Biochemist: The target is FeoA, an Fe2+ transport system protein from Actinomycetospora: MRVPEITDATVRPLDQWPVGTRGVLRAVRAAGPRRRRLAELGFVPGAAVEVVGRGAGGLVVGVNADARVAIDRAGAEELWVAGHD

The starting antibody Fv is: VH: QVQLVQSGAEVKKPGSSVKVSCKASGGTTKNYGFSWVRQAPGQGLEWMGRIIPSSGTTNYAQKFQGRVTITADKSTSTAYMELSSLRSEDTAVYYCARDEKIFTISGSHYVMMVWGQGTAVTVSS VL: DIQMTQSPSSLSASVGDRVTITCRASQSVGSWASWYQQKPGKAPKLLIYAFDVLNSGVPSRFSGSGSGTDFTLTITSLQPEDFATYYCQQDYSTIATFGQGTKVEIK

Computed backbone of the complex, before any changes:
């Protein structure tokens, strides 16, 4: 199954959303072991996400109103989110 | 919106023990711990130890190993720190803090995000 | 236990100054350093965790940098409410440790 093409202007990489943003993960633009590890941390399409904190090297994301995950900038760019607040 | 409320100030004699409580309210995360940190008058912060209530796992700073016991009651969301064989040097403010677990690609770590108000313990003859 | 060594132990500064406090770990702690602010008679307040992530509600004039063994807290324009003692802390190990503190005083 191919990854759906993202054409909705409200769906952006997670690193582009401000702290406090809540949204739904729409796509994971990673492959192989990296995709599997992200999925193990709860990053699968449909997951609820919240941007909890931000630093220069990455951000901390709340997943499904529970787990808090620190991801680097590369990871934040791979996680495409339909943001709402 | 986690809040931590600690038990009140205590005055103790040398050689006795003290047990301080820390009750948490609020909070929705399941992956947390309780740390205990003390501060003697005019001194810096000293981390004493932590309990992870879900597993009962404890870790103690080397300085306090053998004198400190940290416990938790999950049903009441309350942590306890007991320090035995008290000396005048144990006069301090004792803080509890709620640790939040932060997962990473390679592991996990705990961060003391919310602190209690502190409990003054005075040890005097 | 991993030792955290802060520099300087104290400093005097004026409102508007740029203040830099450093912390060195006795071994690598990766990205796992935190910074706390404490005012007299109050509990410590978390400012920064994971070396550079600002905690909720912390003003953007606070920033963190570094990695491994060397970490820095910077206040870009010191305000009257920033006169306090600052602590670094590593949370890499299962045994956490604090630096000895840096007192920031009014000049």
């Amino acid at each position: 199954m191919r990854v759906p093409e993202i054409t909705d202007a409200t769906v952006r990489p997670l690193d582009q959303w401000p702290v406090g943003t809540r949204g739904v993960l729409r796509a994971v633009r990673a492959a192989g072991p990296r995709r599997r590890r992200l999925a193990e941390l709860g990053f699968v399409p449909g997951a609820a996400v919240e941007v909890v904190g931000r630093g220069a090297g990455g951000l901390v994301v709340g997943v499904n109103a529970d787990a808090r995950v620190a991801i680097d900038r590369a990871g934040a760019e791979e996680l495409w989110v339909a943001g709402h607040d | 919106q986690v809040q931590l409320v600690q038990s009140g100030a205590e005055v103790k004699k040398p050689g006795s023990s003290v047990k301080v409580s820390c009750k948490a309210s609020g909070g929705t995360t399941k992956n947390y711990g309780f740390s205990w940190v003390r501060q003697a008058p005019g001194q810096g912060l000293e981390w004493m130890g932590r309990i992870i209530p879900s597993s009962g796992t404890t870790n103690y700073a080397q300085k306090f190993q053998g004198r400190v016991t940290i416990t938790a009651d999950k049903s009441t969301s309350t942590a306890y720190m007991e320090l035995s064989s008290l000396r005048s040097e144990d006069t301090a403010v004792y803080y509890c803090a709620r640790d939040e677990k932060i997962f990473t690609i390679s592991g996990s770590h705990y961060v003391m995000m919310v602190w209690g108000q502190g409990t003054a313990v005075t040890v005097s003859s | 236990d991993i030792q955290m060594t802060q520099s300087p132990s104290s400093l005097s500064a004026s409102v508007g100054d740029r203040v830099t406090i450093t912390c060195r770990a006795s071994q690598s702690v990766g990205s796992w350093a935190s910074w706390y602010q404490q005012k007299p008679g109050k509990a410590p307040k978390l400012l920064i965790y994971a070396f550079d992530v600002l905690n909720s509600g912390v003003p953007s004039r606070f920033s963190g940098s570094g990695s491994g063994t060397d970490f820095t807290l910077t206040i870009t324009s010191l305000q009257p409410e920033d006169f306090a003692t600052y602590y670094c802390q590593q949370d890499y190990s299962t045994i956490a440790t604090f630096g000895q503190g840096t007192k920031v005083e009014i000049k």

Where do they meet?

Structural biologist: The site includes helical R34, R37, L38 and L41, a hairpin from V52 to V60, and a strand from D66 to D72. Bare residue names are the target's; antibody residues carry VH or VL and are numbered sequentially along each chain. All structures and binding effects here come from calculation rather than experiment.

Biochemist: Take VH T104->Q with VH S106->F, in CDR-H3. The threonine's backbone hydrogen-bonds to R37, which the serine only grazes. True or false: the pair costs binding.

Structural biologist: True, predicted binding falls. The glutamine only skims R37, L41 and A70, and the phenylalanine finds no lasting contact. The lost hydrogen bond may matter, but neither replacement can be blamed alone.

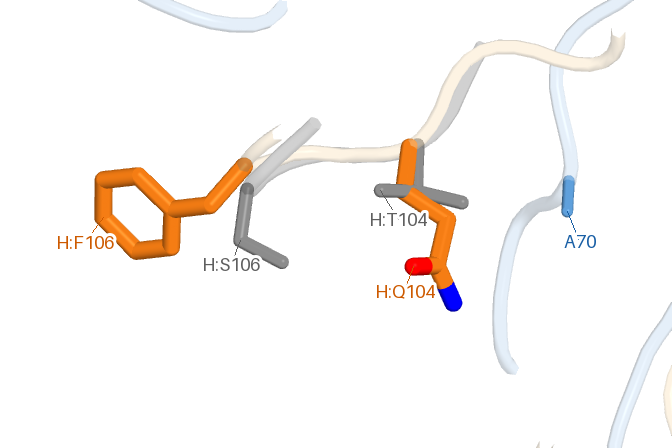
VH T104->Q and VH S106->F near A70, with old side chains gray, new ones orange and target residues blue. Only one of the repeated predictions is pictured each time, with dashes for its possible hydrogen bonds; the text goes by what most predictions agree on, which may be fewer bonds.

Biochemist: VL L54, in CDR-L2, pairs backbone to backbone with R54. Which way does VL L54->N push binding?

Structural biologist: Nowhere much, by prediction. Asparagine keeps that hydrogen bond, which needs no particular side chain.

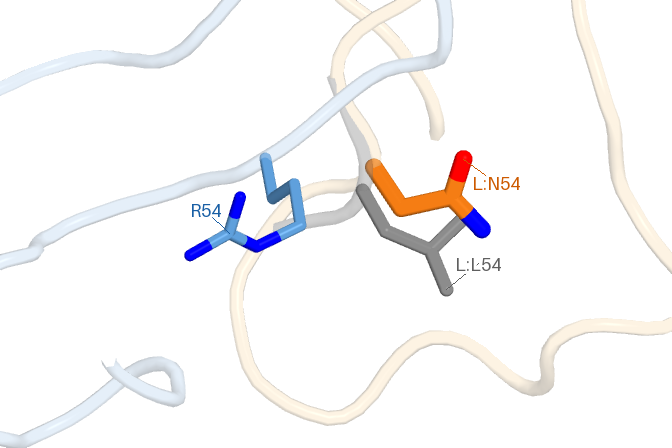
VL L54->N beside R54.

Biochemist: VH I105 rests against R37 and hydrogen-bonds to it through the backbone. Would VH I105->S bind better or worse than the working design?

Structural biologist: Far worse, in the model. Serine holds no stable contact, and VH T104 also loses its bond to R37. Nonpolar bulk probably anchors this part of the loop on the helix.

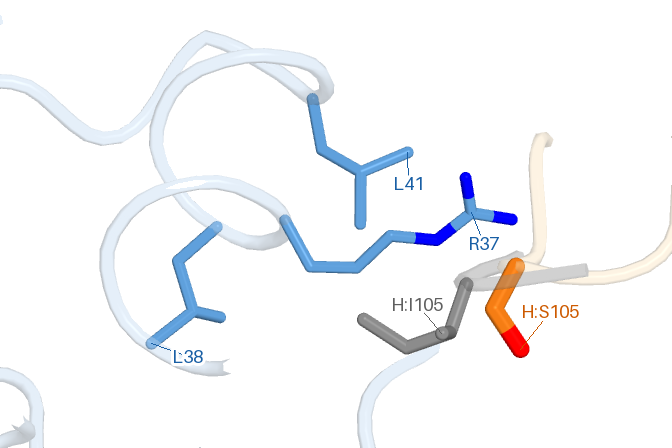
VH I105->S with R37, L38 and L41.

Biochemist: VH K30, in CDR-H1, lies against D66 and makes a backbone hydrogen bond to it. Is binding lower or higher after VH K30->G?

Structural biologist: Lower, as computed. Glycine hardly reaches D66. A long, positive side chain presumably suits that acidic spot.

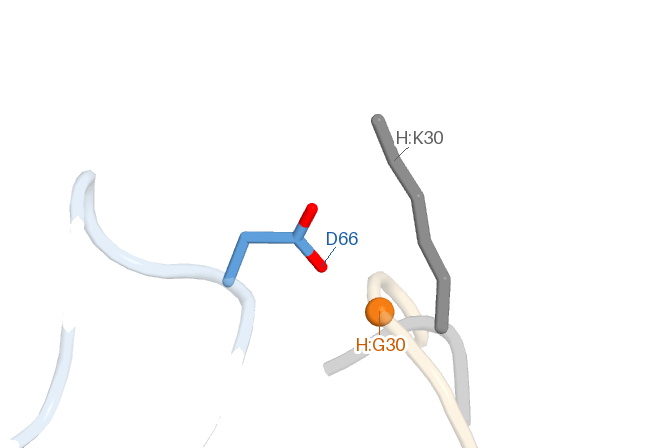
VH K30->G beside D66.

Biochemist: VL D52 touches G55 and hydrogen-bonds to the A56 backbone, while VL V53 covers G53, R54 and V60. Would you anticipate a drop in predicted binding from VL D52->I with VL V53->I?

Structural biologist: No, better binding is predicted, and this becomes the working design. VL I52 gives up the hydrogen bond and sits against G57, while VL I53 adds L59. The glycine-rich hairpin seems to welcome nonpolar cover, though the credit belongs to the pair.

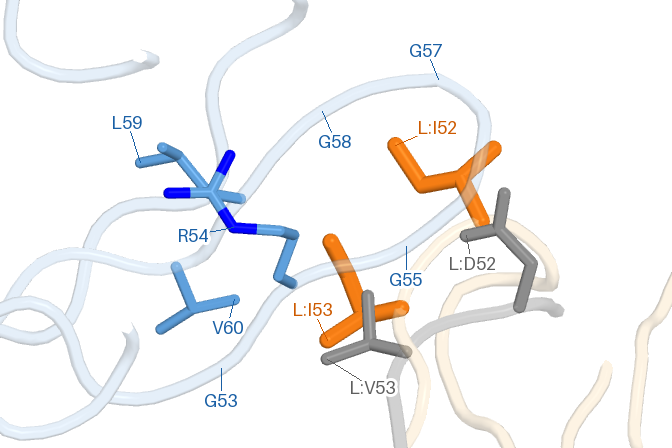
VL D52->I and VL V53->I along G53, R54, G55 and G57 to V60.

Biochemist: VH F103 contacts A67 and V69 and pairs its backbone with R68 and A70. Framework VL Y49 leans on V60. True or false: VH F103->T with VL Y49->M costs binding.

Structural biologist: True, and the predicted loss is large despite some new contacts elsewhere. Methionine still meets V60 and threonine keeps the backbone pairing, but the ring's contacts vanish and VH I102 leaves A70. I suspect the missing hydrophobic bulk, without being able to separate the replacements.

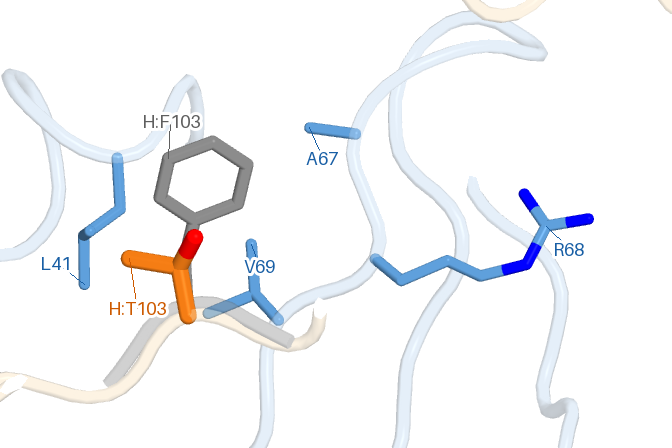
VH F103->T among L41, A67, R68 and V69.

Biochemist: In the working design VH K30 also forms a salt bridge with D66, and VL L54 keeps its backbone bond to R54. Where does VH K30->H with VL L54->W send binding?

Structural biologist: Downward, the model says. Tryptophan adds contact with R54 and G55, but both the histidine and VH T29 lose hold of D66. Histidine is shorter than lysine and mostly neutral, so the missing salt bridge is a plausible cause.

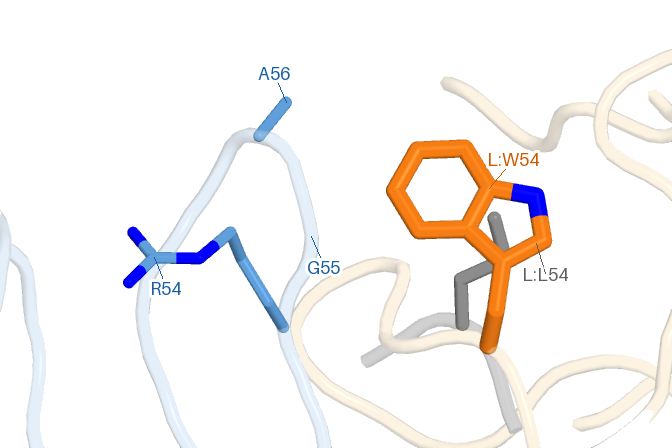
VL L54->W beside R54, G55 and A56.

Biochemist: VL Y49 still leans on V60. Would VL Y49->R alone bind better or worse?

Structural biologist: Worse, by prediction. Arginine leaves V60 and only brushes V52 and G53, while VH T29 and VH K30 loosen from D66. A charge probably makes a poor partner for that valine.

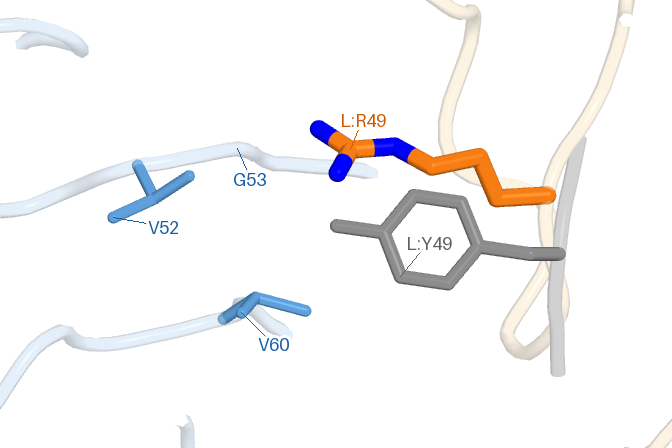
VL Y49->R near V52, G53 and V60.

Biochemist: VH T29 touches D66, and VH F103 lies against A67 and V69. Is binding lower or higher after VH T29->Q with VH F103->L?

Structural biologist: Essentially the same in the calculation, so neither is kept. Glutamine only grazes R68. Leucine preserves the backbone pairing and contacts L41 and V69, suggesting that hydrophobic bulk can serve without a ring.

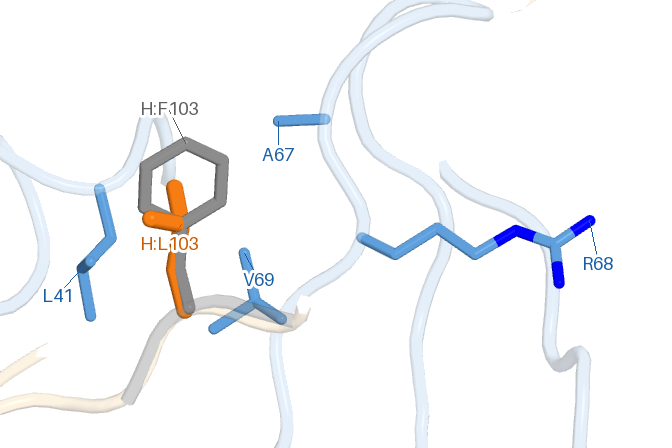
VH F103->L among L41, A67, R68 and V69.

Biochemist: Consider VH K30->R with VL I53->V. The lysine bridges to D66, and the isoleucine covers G53, R54, L59 and V60. Is this mutant predicted to bind less well?

Structural biologist: No, comparable binding is expected, and the working design stands. Arginine reproduces lysine's contacts, salt bridge included, which fits a preference for positive charge. Valine gives up L59 with no evident cost in this combination.

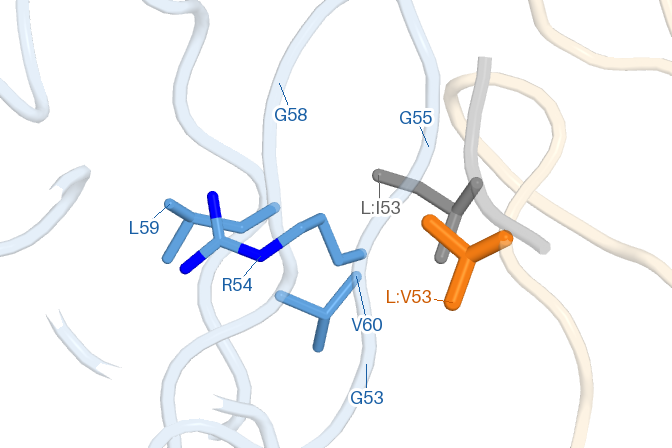
VL I53->V with G53, R54, G55, G58, L59 and V60.

Biochemist: VH I105 currently just rests against R37. True or false: VH I105->H costs binding.

Structural biologist: True, and heavily, as modelled. Histidine loses R37 and scarcely meets L41, and VH I102 slips off A70. Size alone seems insufficient; a polar ring probably suits this helix face poorly.

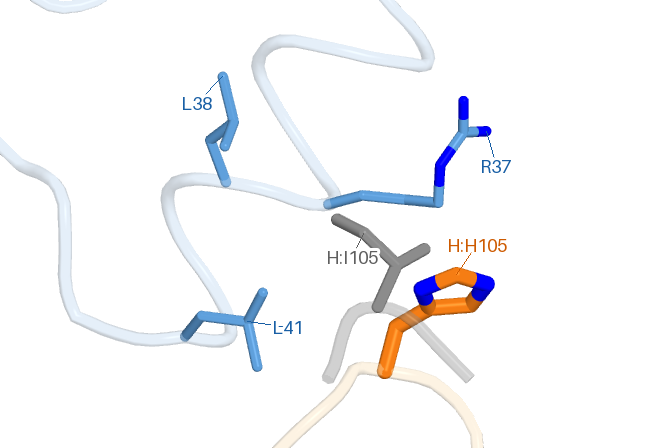
VH I105->H with R37, L38 and L41.

Biochemist: From that same isoleucine against R37, in which direction does VH I105->M push binding?

Structural biologist: Upward, by prediction, and this mutant becomes the working design. Methionine lies along R34, R37 and L38, with a backbone hydrogen bond to R37. Its flexible, nonpolar chain likely fits the leucine and the arginines' aliphatic stems as serine and histidine cannot.

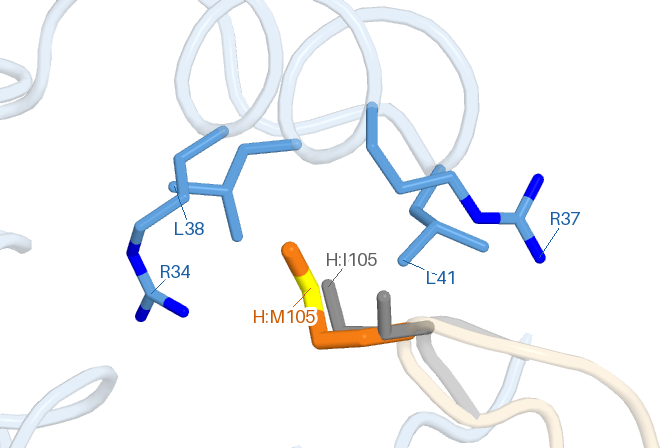
VH I105->M with R34, R37, L38 and L41.

Biochemist: VH K101 grazes R68, and the VH T104 backbone bonds to R37. Would VH K101->D with VH T104->W bind better or worse?

Structural biologist: Far worse, as computed. No reliable bound arrangement emerges, so contacts cannot explain it. Both mutants enlarging VH T104 fare badly, but each carries another replacement.

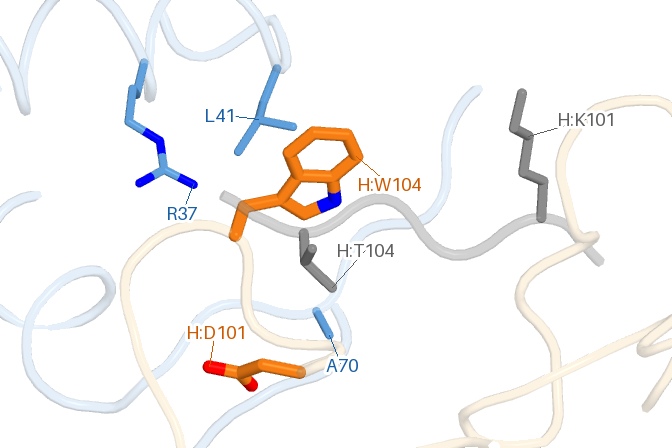
VH K101->D and VH T104->W with R37, L41 and A70.

Biochemist: VH F103 now contacts L41 and A67, and VL F51 touches A70. Is binding lower or higher after VH F103->H with VL F51->S?

Structural biologist: Lower, in the model. Histidine keeps the backbone pairing and meets L41 and V69, but both the serine and VH I102 lose A70. Either thinner cover over A70 or added polarity beside L41 could be responsible.

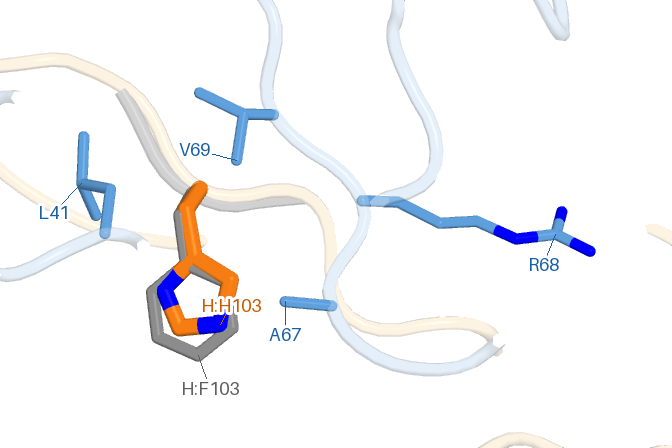
VH F103->H among L41, A67, R68 and V69.

Biochemist: VL L54 still offers only its backbone to R54. Would you anticipate a fall in computed binding from VL L54->D?

Structural biologist: No, comparable binding is predicted, so leucine stays. The backbone bond persists and no salt bridge to R54 appears. As with asparagine, the side chain seems to matter little.

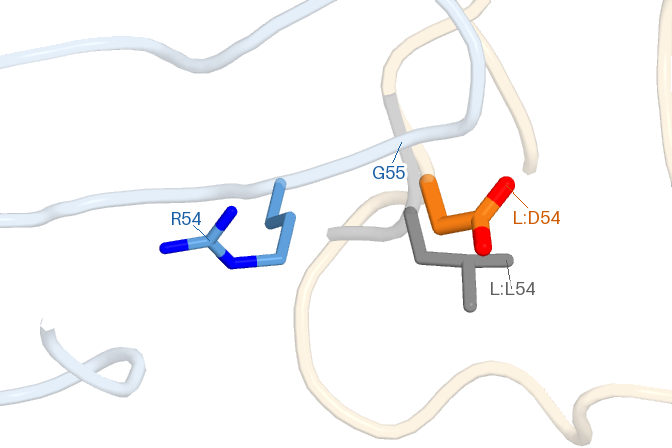
VL L54->D beside R54 and G55.

Biochemist: VH E100 makes only glancing contact with R68. True or false: VH E100->Q costs binding.

Structural biologist: False; predicted binding rises, and the working design takes it on. Glutamine settles against R68, while VH I102 trades R68 for V69. VH N31 gains a hydrogen bond to D66, and VL F51 a backbone bond with A56. Removing an acid near arginine sounds unfavorable, but the glutamate forms no salt bridge, and the neutral amide may let the loops seat better.

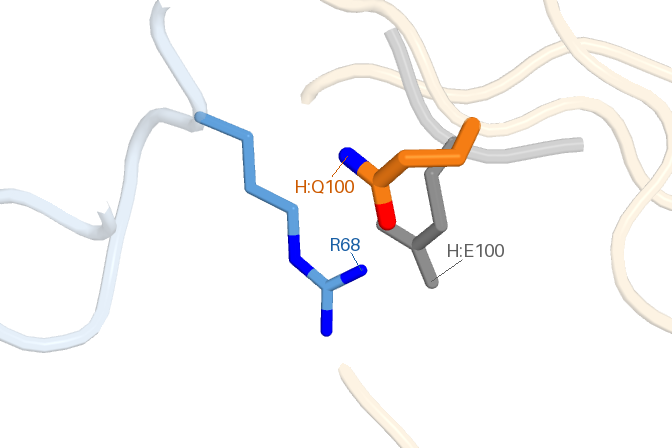
VH E100->Q beside R68.

Biochemist: VH I102 lies against V69 and A70. Which way does VH I102->V move binding?

Structural biologist: Downward, by prediction. Valine keeps A70 but misses V69, VL W32 loses A70, and VL F51 loses A56 and G57. Isoleucine's extra carbon may help brace both chains against the target.

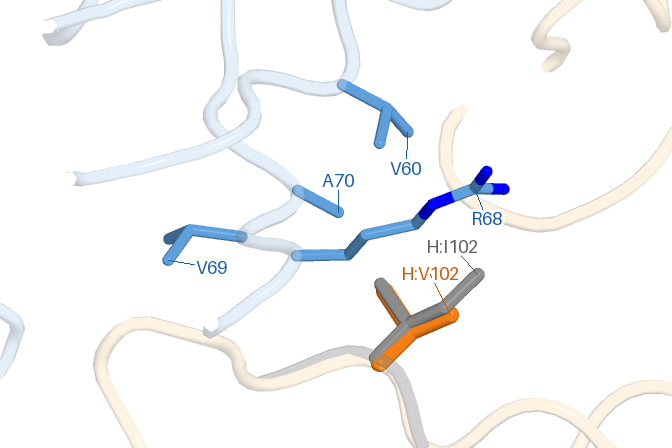
VH I102->V with V60, R68, V69 and A70.

Biochemist: Which design comes out best overall?

Structural biologist: The one carrying VL D52->I, VL V53->I, VH I105->M and VH E100->Q. Its interface is confidently modelled, and it is predicted to bind far better than the start: VH: QVQLVQSGAEVKKPGSSVKVSCKASGGTTKNYGFSWVRQAPGQGLEWMGRIIPSSGTTNYAQKFQGRVTITADKSTSTAYMELSSLRSEDTAVYYCARDQKIFTMSGSHYVMMVWGQGTAVTVSS VL: DIQMTQSPSSLSASVGDRVTITCRASQSVGSWASWYQQKPGKAPKLLIYAFIILNSGVPSRFSGSGSGTDFTLTITSLQPEDFATYYCQQDYSTIATFGQGTKVEIK

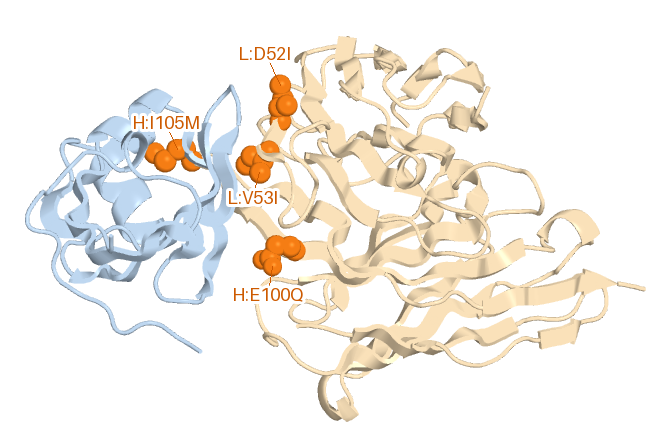
The final complex, with the target pale blue, the binder pale orange and side chains that differ from the start as orange spheres.

Biochemist: So what does this target want?

Structural biologist: The predictions favor a CDR-H3 that pairs with the R68 to A70 backbone and holds R37 on the helix. That means neutral VH Q100 against R68, VH I102 over V69 and A70, a sizeable hydrophobe at VH 103, threonine retained at VH 104, and flexible, nonpolar VH M105 along R34, R37 and L38.

They also favor nonpolar cover from VL F51 and the VL I52 and VL I53 pair at the hairpin, with VL W32 on A70, while VL 54 tolerates polar replacements. Lysine or arginine suits VH 30, although VH N31 makes the final design's bond to D66. Avoid polar residues at VH 105, shortening VH I102, glycine at VH 30 and arginine at VL 49. Combined replacements also caution against polarity at VH 103 and bulk at VH 104.